# Side-chain changes in a helical minibinder against the ribosomal silencing factor RsfS

A tryptophan on a β-strand, with other aromatic residues around it, marks the binding site studied here on RsfS, a ribosomal silencing factor from Verrucomicrobiota. The sequence used may represent a single domain. All structures, and every gain, loss or neutral effect described, were computed rather than measured.

Target sequence: MEPEELAKSCAQFASDKKAEGIVVLDMREISTFTDFFVICSGTSEPHLKAIAGEIESRLRVDHGVRPAAVDGFPASQWIVLDYMQVIVHVFHQERRDFYSLEDLWSDAPRLPLAL

Starting binder, 91 residues: QKKSKKEKLEEALERLEKMLERWMNRMDRKFEKRIERIRELFKDASDDDSKKEREELIEKFRKKSDRQRRQFIRFFSNMKSELERELAALQ

The two are predicted to dock like this:
């Protein structure tokens, strides 16, 4: 599955679970670590798990794609799905501004999304 | 068995440290592979202009990798600080 297609699919699946503030950062020109960050927010720990679970389930069922790692921090309200070329960040909206992820990579272009 | 909030925060700090190490190792491996490709591309370079071009390209990628490394360290430091504050608040 191509990385741009993978990132757009993650964004769509997050949207299907009512994630807010969905942004895809194109990291290809500024990073050798990954090709895309997918960033979105939820409103509660169960909502974060629902978003991450939908992404993981849909990619596995529809495309046979599994993450290299899944990290979850119950107290931090942040879930990471590491698909190598795409890294998905699901934040509780209260934590998103504090972690400054978008500001740290503010020079990354945003991929246009049709959600 | 249900874990306490303190135990969950301590586990989150451990997992954060391991995730930082994993991401730094991946970045190092990708950097080394890129340097290998540059050296292979210029393996027959013997004149001063070609050697200069090789070193400029290596330096360009080193600066890019160093910047990315600093961005990830800051990101993880922000998260670590928040978890430590939450842990301290349980005192």
């Amino acid at each position: 599955m191509e990385p741009e297609e993978l990132a757009k699919s993650c964004a769509q699946f997050a949207s299907d679970k009512k994630a807010e503030g969905i942004v895809v950062l194109d990291m290809r020109e500024i990073s050798t670590f990954t090709d895309f960050f997918v960033i979105c927010s939820g409103t509660s720990e169960p909502h974060l798990k629902a978003i991450a679970g939908e992404i993981e389930s849909r990619l596995r069922v529809d495309h046979g794609v599994r993450p290299a790692a899944v990290d979850g921090f119950p107290a931090s309200q942040w879930i990471v799905l590491d698909y190598m070329q795409v890294i998905v960040h699901v934040f509780h909206q209260e934590r998103r501004d504090f972690y400054s992820l978008e500001d740290l990579w503010s020079d990354a272009p945003r991929l246009p999304l049709a959600l | 068995q249900k874990k306490s909030k303190k135990e969950k925060l301590e586990e989150a700090l451990e997992r954060l440290e391991k995730m930082l190490e994993r991401w730094m190792n991946r970045m190092d491996r990708k950097f080394e592979k890129r340097i290998e490709r540059i050296r292979e591309l210029f393996k027959d370079a013997s004149d001063d202009d070609s050697k200069k071009e090789r070193e400029e390209l290596i330096e360009k990628f080193r600066k890019k990798s160093d910047r990315q490394r600093r961005q990830f360290i800051r990101f993880f430091s922000n998260m670590k600080s928040e978890l430590e504050r939450e842990l301290a608040a349980l005192q």

The binder met the target with two helices. Helix 1 ran past the target's F73, W78 and F33 and formed salt bridges to its D71 and D82. Helix 2 stretched from the target loop around S31, across W105, to Y99 and R95. Each mutant was made from, and compared with, the best design so far, called the working design.

## 1. R26W

According to the prediction, R26W made the binder far worse at holding the target. In helix 1, R26 had rested against the target's F33 and M84 while pairing with its D82. Tryptophan offered bulk without the charge, and the mutant could not be placed reliably on the target.

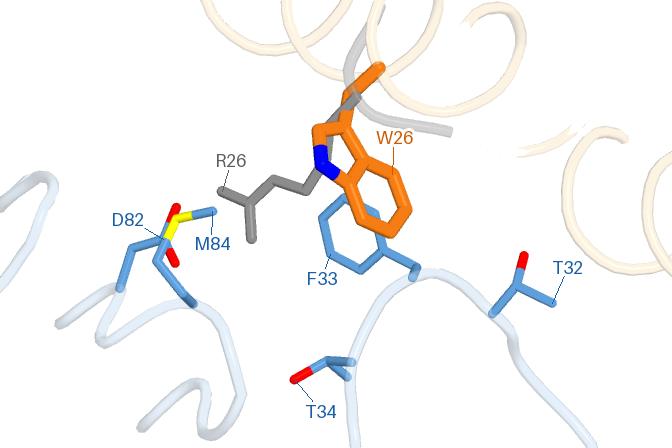
R26W near the target's F33, D82 and M84, overlaid on the earlier pose, with the old side chain gray, the new one orange and target residues blue. Here and below, any dashes link polar atoms that lie close in one sampled model; the text counts only contacts that most of the models share.

## 2. M79V

The M79V mutant was expected to bind more tightly, and became the working design. Valine in helix 2 kept methionine's contacts with the target's W78 and Y99. Elsewhere, binder W23, M27 and Q68 reached the target's V80, F33 and W105 respectively, while A12 eased away from its F73. The shorter side chain may have let the helices settle more closely.

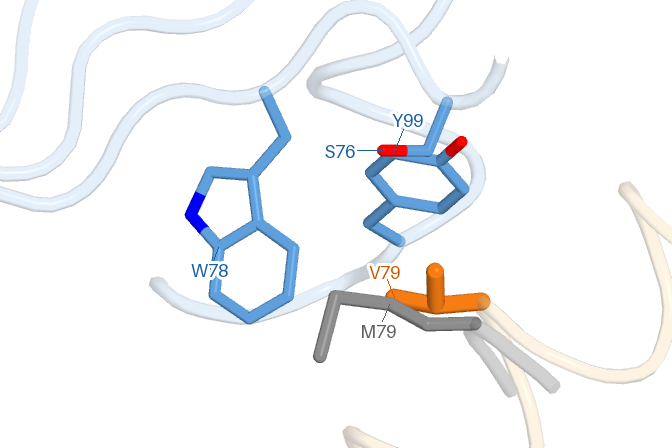
M79V beside the target's S76, W78 and Y99.

## 3. R22N/E82W

Incorporating R22N/E82W sharply reduced predicted affinity and left the binding mode uncertain. Binder R22 had paired with the target's D71, and binder E82 with its R95 while touching its F98 and Y99. Both charges were removed at once, so neither change could be blamed separately.

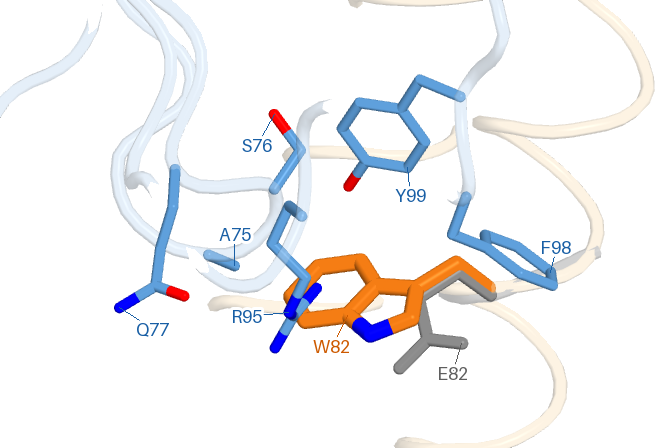
E82W near the target's R95, F98 and Y99, superimposed on the earlier pose.

## 4. A12Y/R15M

With A12Y/R15M, the binder was predicted to bind far worse, and no dependable complex emerged. In helix 1, A12 had only grazed the target's F73, whereas R15 lay against that ring and hydrogen-bonded to the backbone of target G72. Crowding by tyrosine, loss of the arginine, or both could have been responsible.

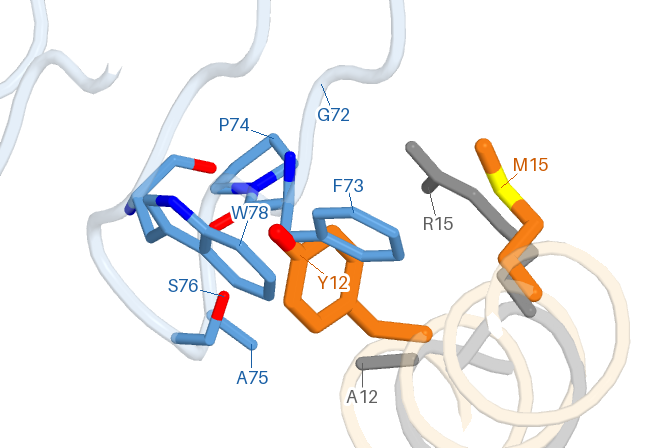
A12Y/R15M near the target's G72, F73 and A75, overlaid on the earlier pose.

## 5. R26D

The computed affinity of R26D came out far behind, with no trustworthy placement. Aspartate would have faced the target's D82 with a like charge and offered little to its F33 and M84. Since tryptophan had also fared badly, the position seemed to need arginine's combination of reach and positive charge.

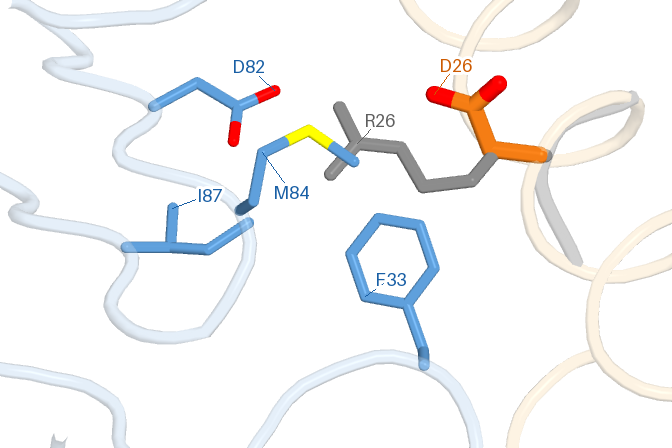
R26D near the target's F33, D82 and M84, superimposed on the earlier pose.

## 6. V79L

The prediction had V79L weakening the binder's hold. Leucine touched the same target residues as valine, W78 and Y99, but binder R15 lost its hydrogen bond to the target's G72. Valine had now outperformed two longer side chains, suggesting that space here was limited.

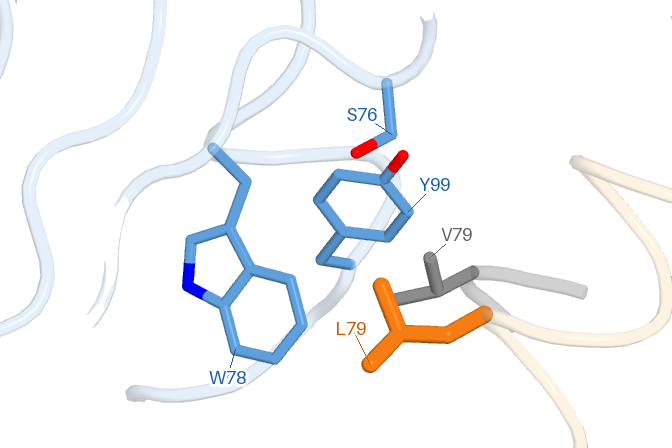
V79L beside the target's S76, W78 and Y99.

## 7. R15F

R15F was expected to bind about as tightly as the working design and was not retained. Phenylalanine traded arginine's contacts with target F73 and the G72 backbone for packing against target D71, G72, S76 and W78. Helix 1 gained further contacts, but binder R67 lost its salt bridge to target D107, and binder Q71 its bond to the target's L104 backbone. Gains and losses apparently cancelled.

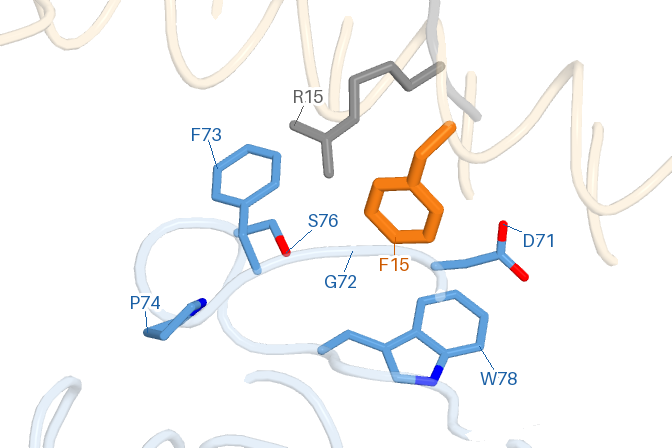
R15F among the target's D71, G72, F73, S76 and W78.

## 8. R22A

Introducing R22A lowered predicted affinity. The salt bridge to target D71 disappeared, and the binder adopted a different pose, with the alanine against target F33. The arginine therefore appeared to help fix the position of helix 1.

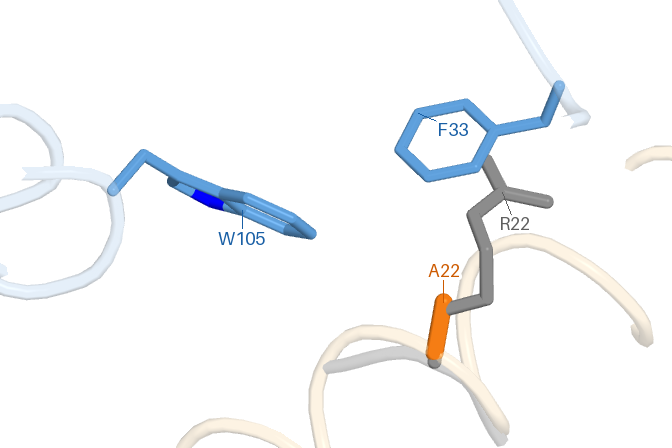
R22A near the target's F33 and W105, with the old binder overlaid on the new pose.

## 9. M19Q/R74Y

With M19Q/R74Y in place, modelled binding was worse. Binder M19 had nestled among the target's D71, F73, W78 and V80, whereas glutamine only brushed this patch. In helix 2, tyrosine touched target L104 as arginine had. A polar group on a largely hydrophobic surface was the likelier cause, although neither change was tested alone.

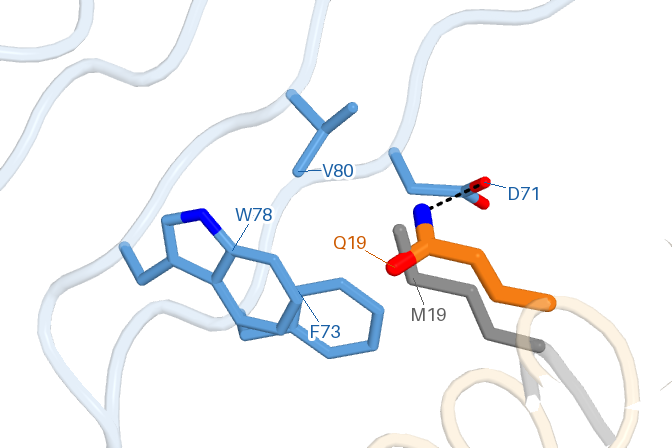
M19Q beside the target's D71, F73, W78 and V80.

## 10. R67T

The predicted affinity of R67T fell behind that of the working design. Short and uncharged, threonine could not replace the salt bridge from helix 2 to target D107 and made no lasting contact. Binder R22 gained a pairing with target D82, but R15 and F75 lost their contacts with the target's G72 and F91 respectively.

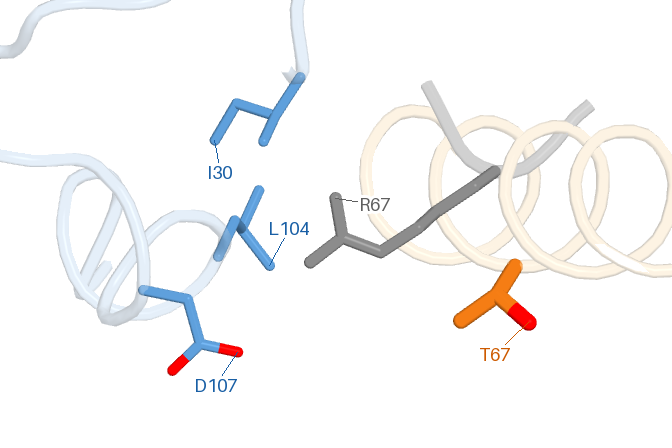
R67T near the target's I30, L104 and D107.

## 11. N78V

By the prediction, N78V left the binder worse at holding the target. Asparagine in helix 2 had touched target Y99, and valine reached target F98 as well. Binder R22 again paired with target D82, while R15 lost its bond to target G72 and Q71 slipped off target W105. The extra local packing apparently did not offset these losses.

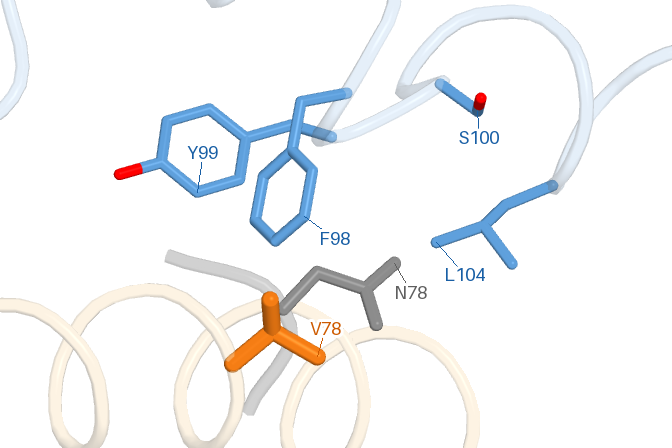
N78V beside the target's F98 and Y99.

## 12. N78V/L83S

The N78V/L83S mutant was expected to bind about as tightly as the working design, which stayed unchanged. Valine again touched target F98 and Y99, although binder E82 left both. Serine scarcely reached target A75, where leucine had covered A75 and S76. Comparison with N78V alone suggested that L83S compensated, but the contacts did not explain how.

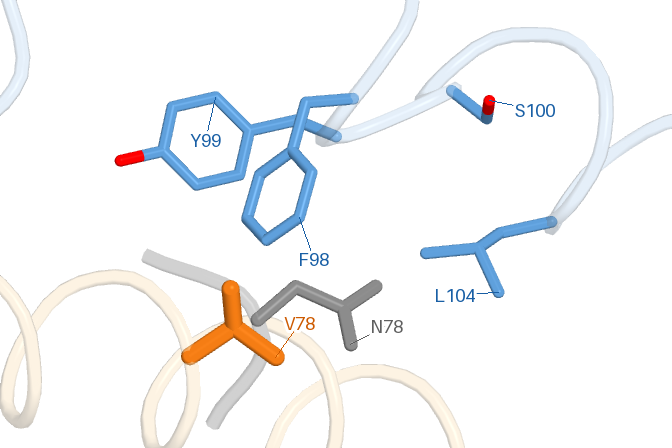
N78V, in the double mutant, beside the target's F98 and Y99.

## 13. Q68D

Incorporating Q68D greatly boosted predicted affinity, and the change was carried forward. Glutamine in helix 2 had hydrogen-bonded to the target's S31 and W105. Aspartate kept the bond to S31 and engaged the target's T32 side chain and the backbone of T32 and F33. A short carboxylate is well suited to accepting bonds from a loop's hydroxyls and amides, which probably outweighed the contacts lost by binder R15 and W23.

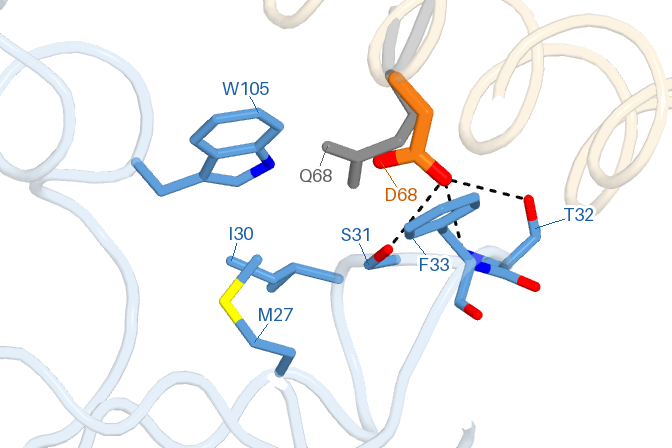
Q68D beside the target's S31, T32, F33 and W105.

## 14. Q71N/N78K

With Q71N/N78K, the binder was predicted to bind better, and this mutant became the working design. Asparagine preserved glutamine's contacts with target L104 and W105, including the bond to the L104 backbone. At binder position 78, a hydrogen bond that had by then formed to the target's Y99 backbone moved to that of F98, and lysine lay along both aromatic residues. Binder R15 and W23 also recovered their contacts. The benefit could not be assigned to either change alone.

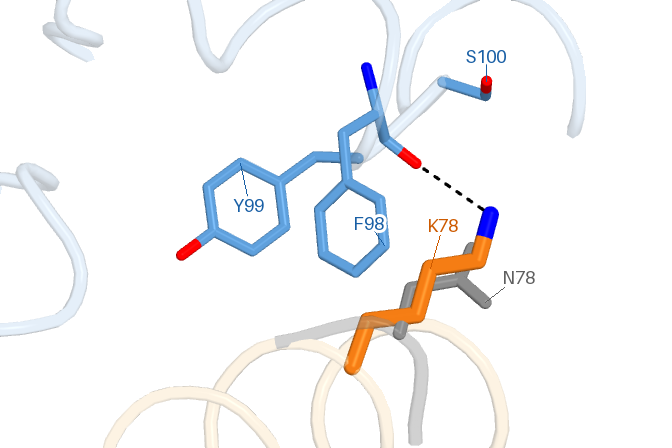
N78K beside the target's F98, Y99 and S100.

## 15. K64N

The computed affinity of K64N came out about even, and lysine was kept. Asparagine in helix 2 maintained the bond to the target's E29 backbone and the contact with its I30, and also touched its S31. Binder K60 gained a salt bridge to target E29, so a charge at position 64 itself seemed dispensable.

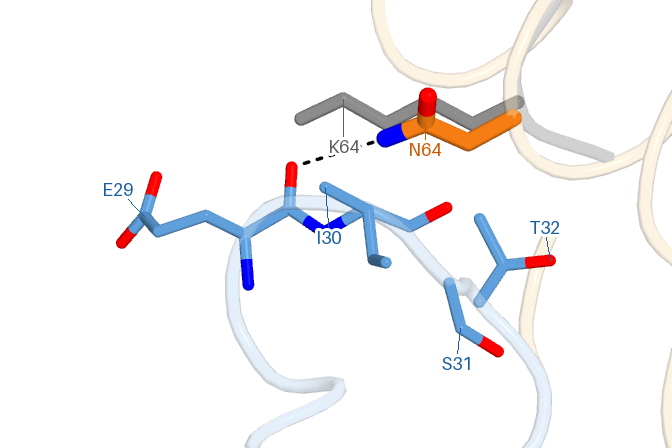
K64N beside the target's E29, I30 and S31.

## 16. E82V

According to the prediction, E82V made the binder about equally good at holding the target, and it was not adopted. Valine gave up the salt bridge to target R95 but lay against R95, F98 and Y99. Binder R85 was also no longer close to the like-charged target R95. Packing and reduced repulsion may have balanced the lost ion pair.

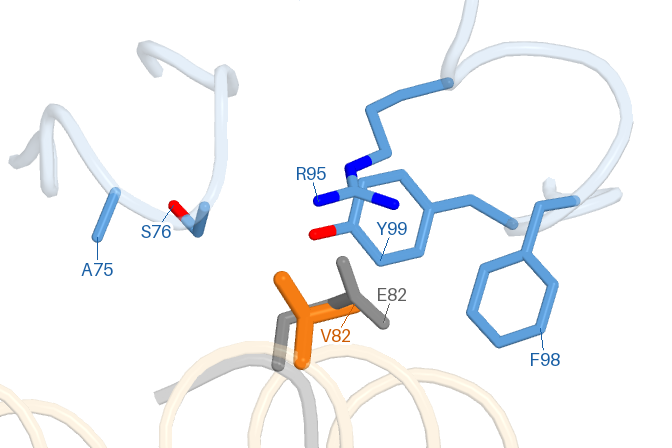
E82V beside the target's R95, F98 and Y99.

## 17. M19L/K30N

M19L/K30N was expected to bind about as tightly, and the working design stood. Leucine retained methionine's contacts with target D71, F73 and W78, though not V80. Asparagine exchanged lysine's packing on target F33 for hydrogen bonds to the backbone of T32 and F33. Together, a still hydrophobic position 19 and a polar position 30 appeared tolerable.

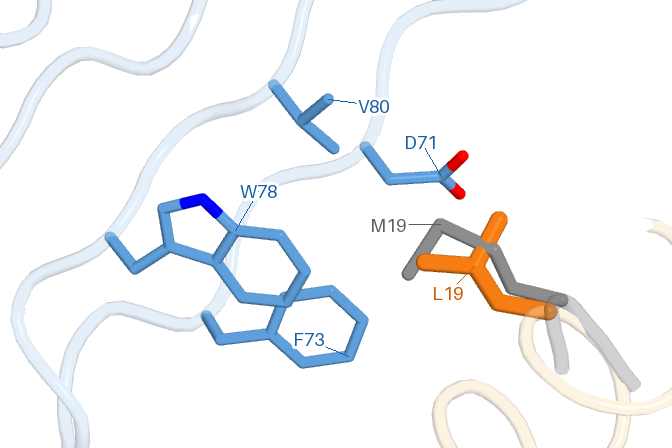
M19L beside the target's D71, F73, W78 and V80.

## What the predictions favored

The best design carried Q68D/Q71N/N78K/M79V. It was predicted to bind far better than the starting binder, with a confidently modelled interface.

Final binder: QKKSKKEKLEEALERLEKMLERWMNRMDRKFEKRIERIRELFKDASDDDSKKEREELIEKFRKKSDRDRRNFIRFFSKVKSELERELAALQ

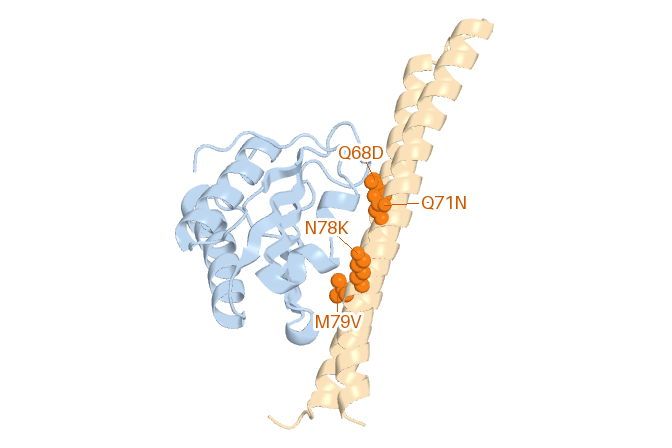
The final complex, with the target pale blue, the binder pale orange and the side chains that differ from the start as orange spheres.

The predictions favored a hydrophobic center held by polar anchors. In the center, binder position 79 preferred compact valine against the target's W78 and Y99, and position 19 appeared to need a nonpolar side chain such as methionine or leucine. Binder W23, F72 and F75 covered the target's F33, W105 and W78 respectively, but were never varied.

Among the anchors, aspartate at binder position 68, bonded to the target's S31–F33 loop, gave the largest predicted gain from a single change. Arginines at binder positions 22, 26 and 67 complemented the target's D71, D82 and D107, and asparagine at 71 with lysine at 78 was favored as a pair. Binder positions 15, 64 and 82 each tolerated an alternative. The predictions argued against replacing the anchoring arginines, above all R26, against longer side chains at 79, and against valine at 78 as a lone change.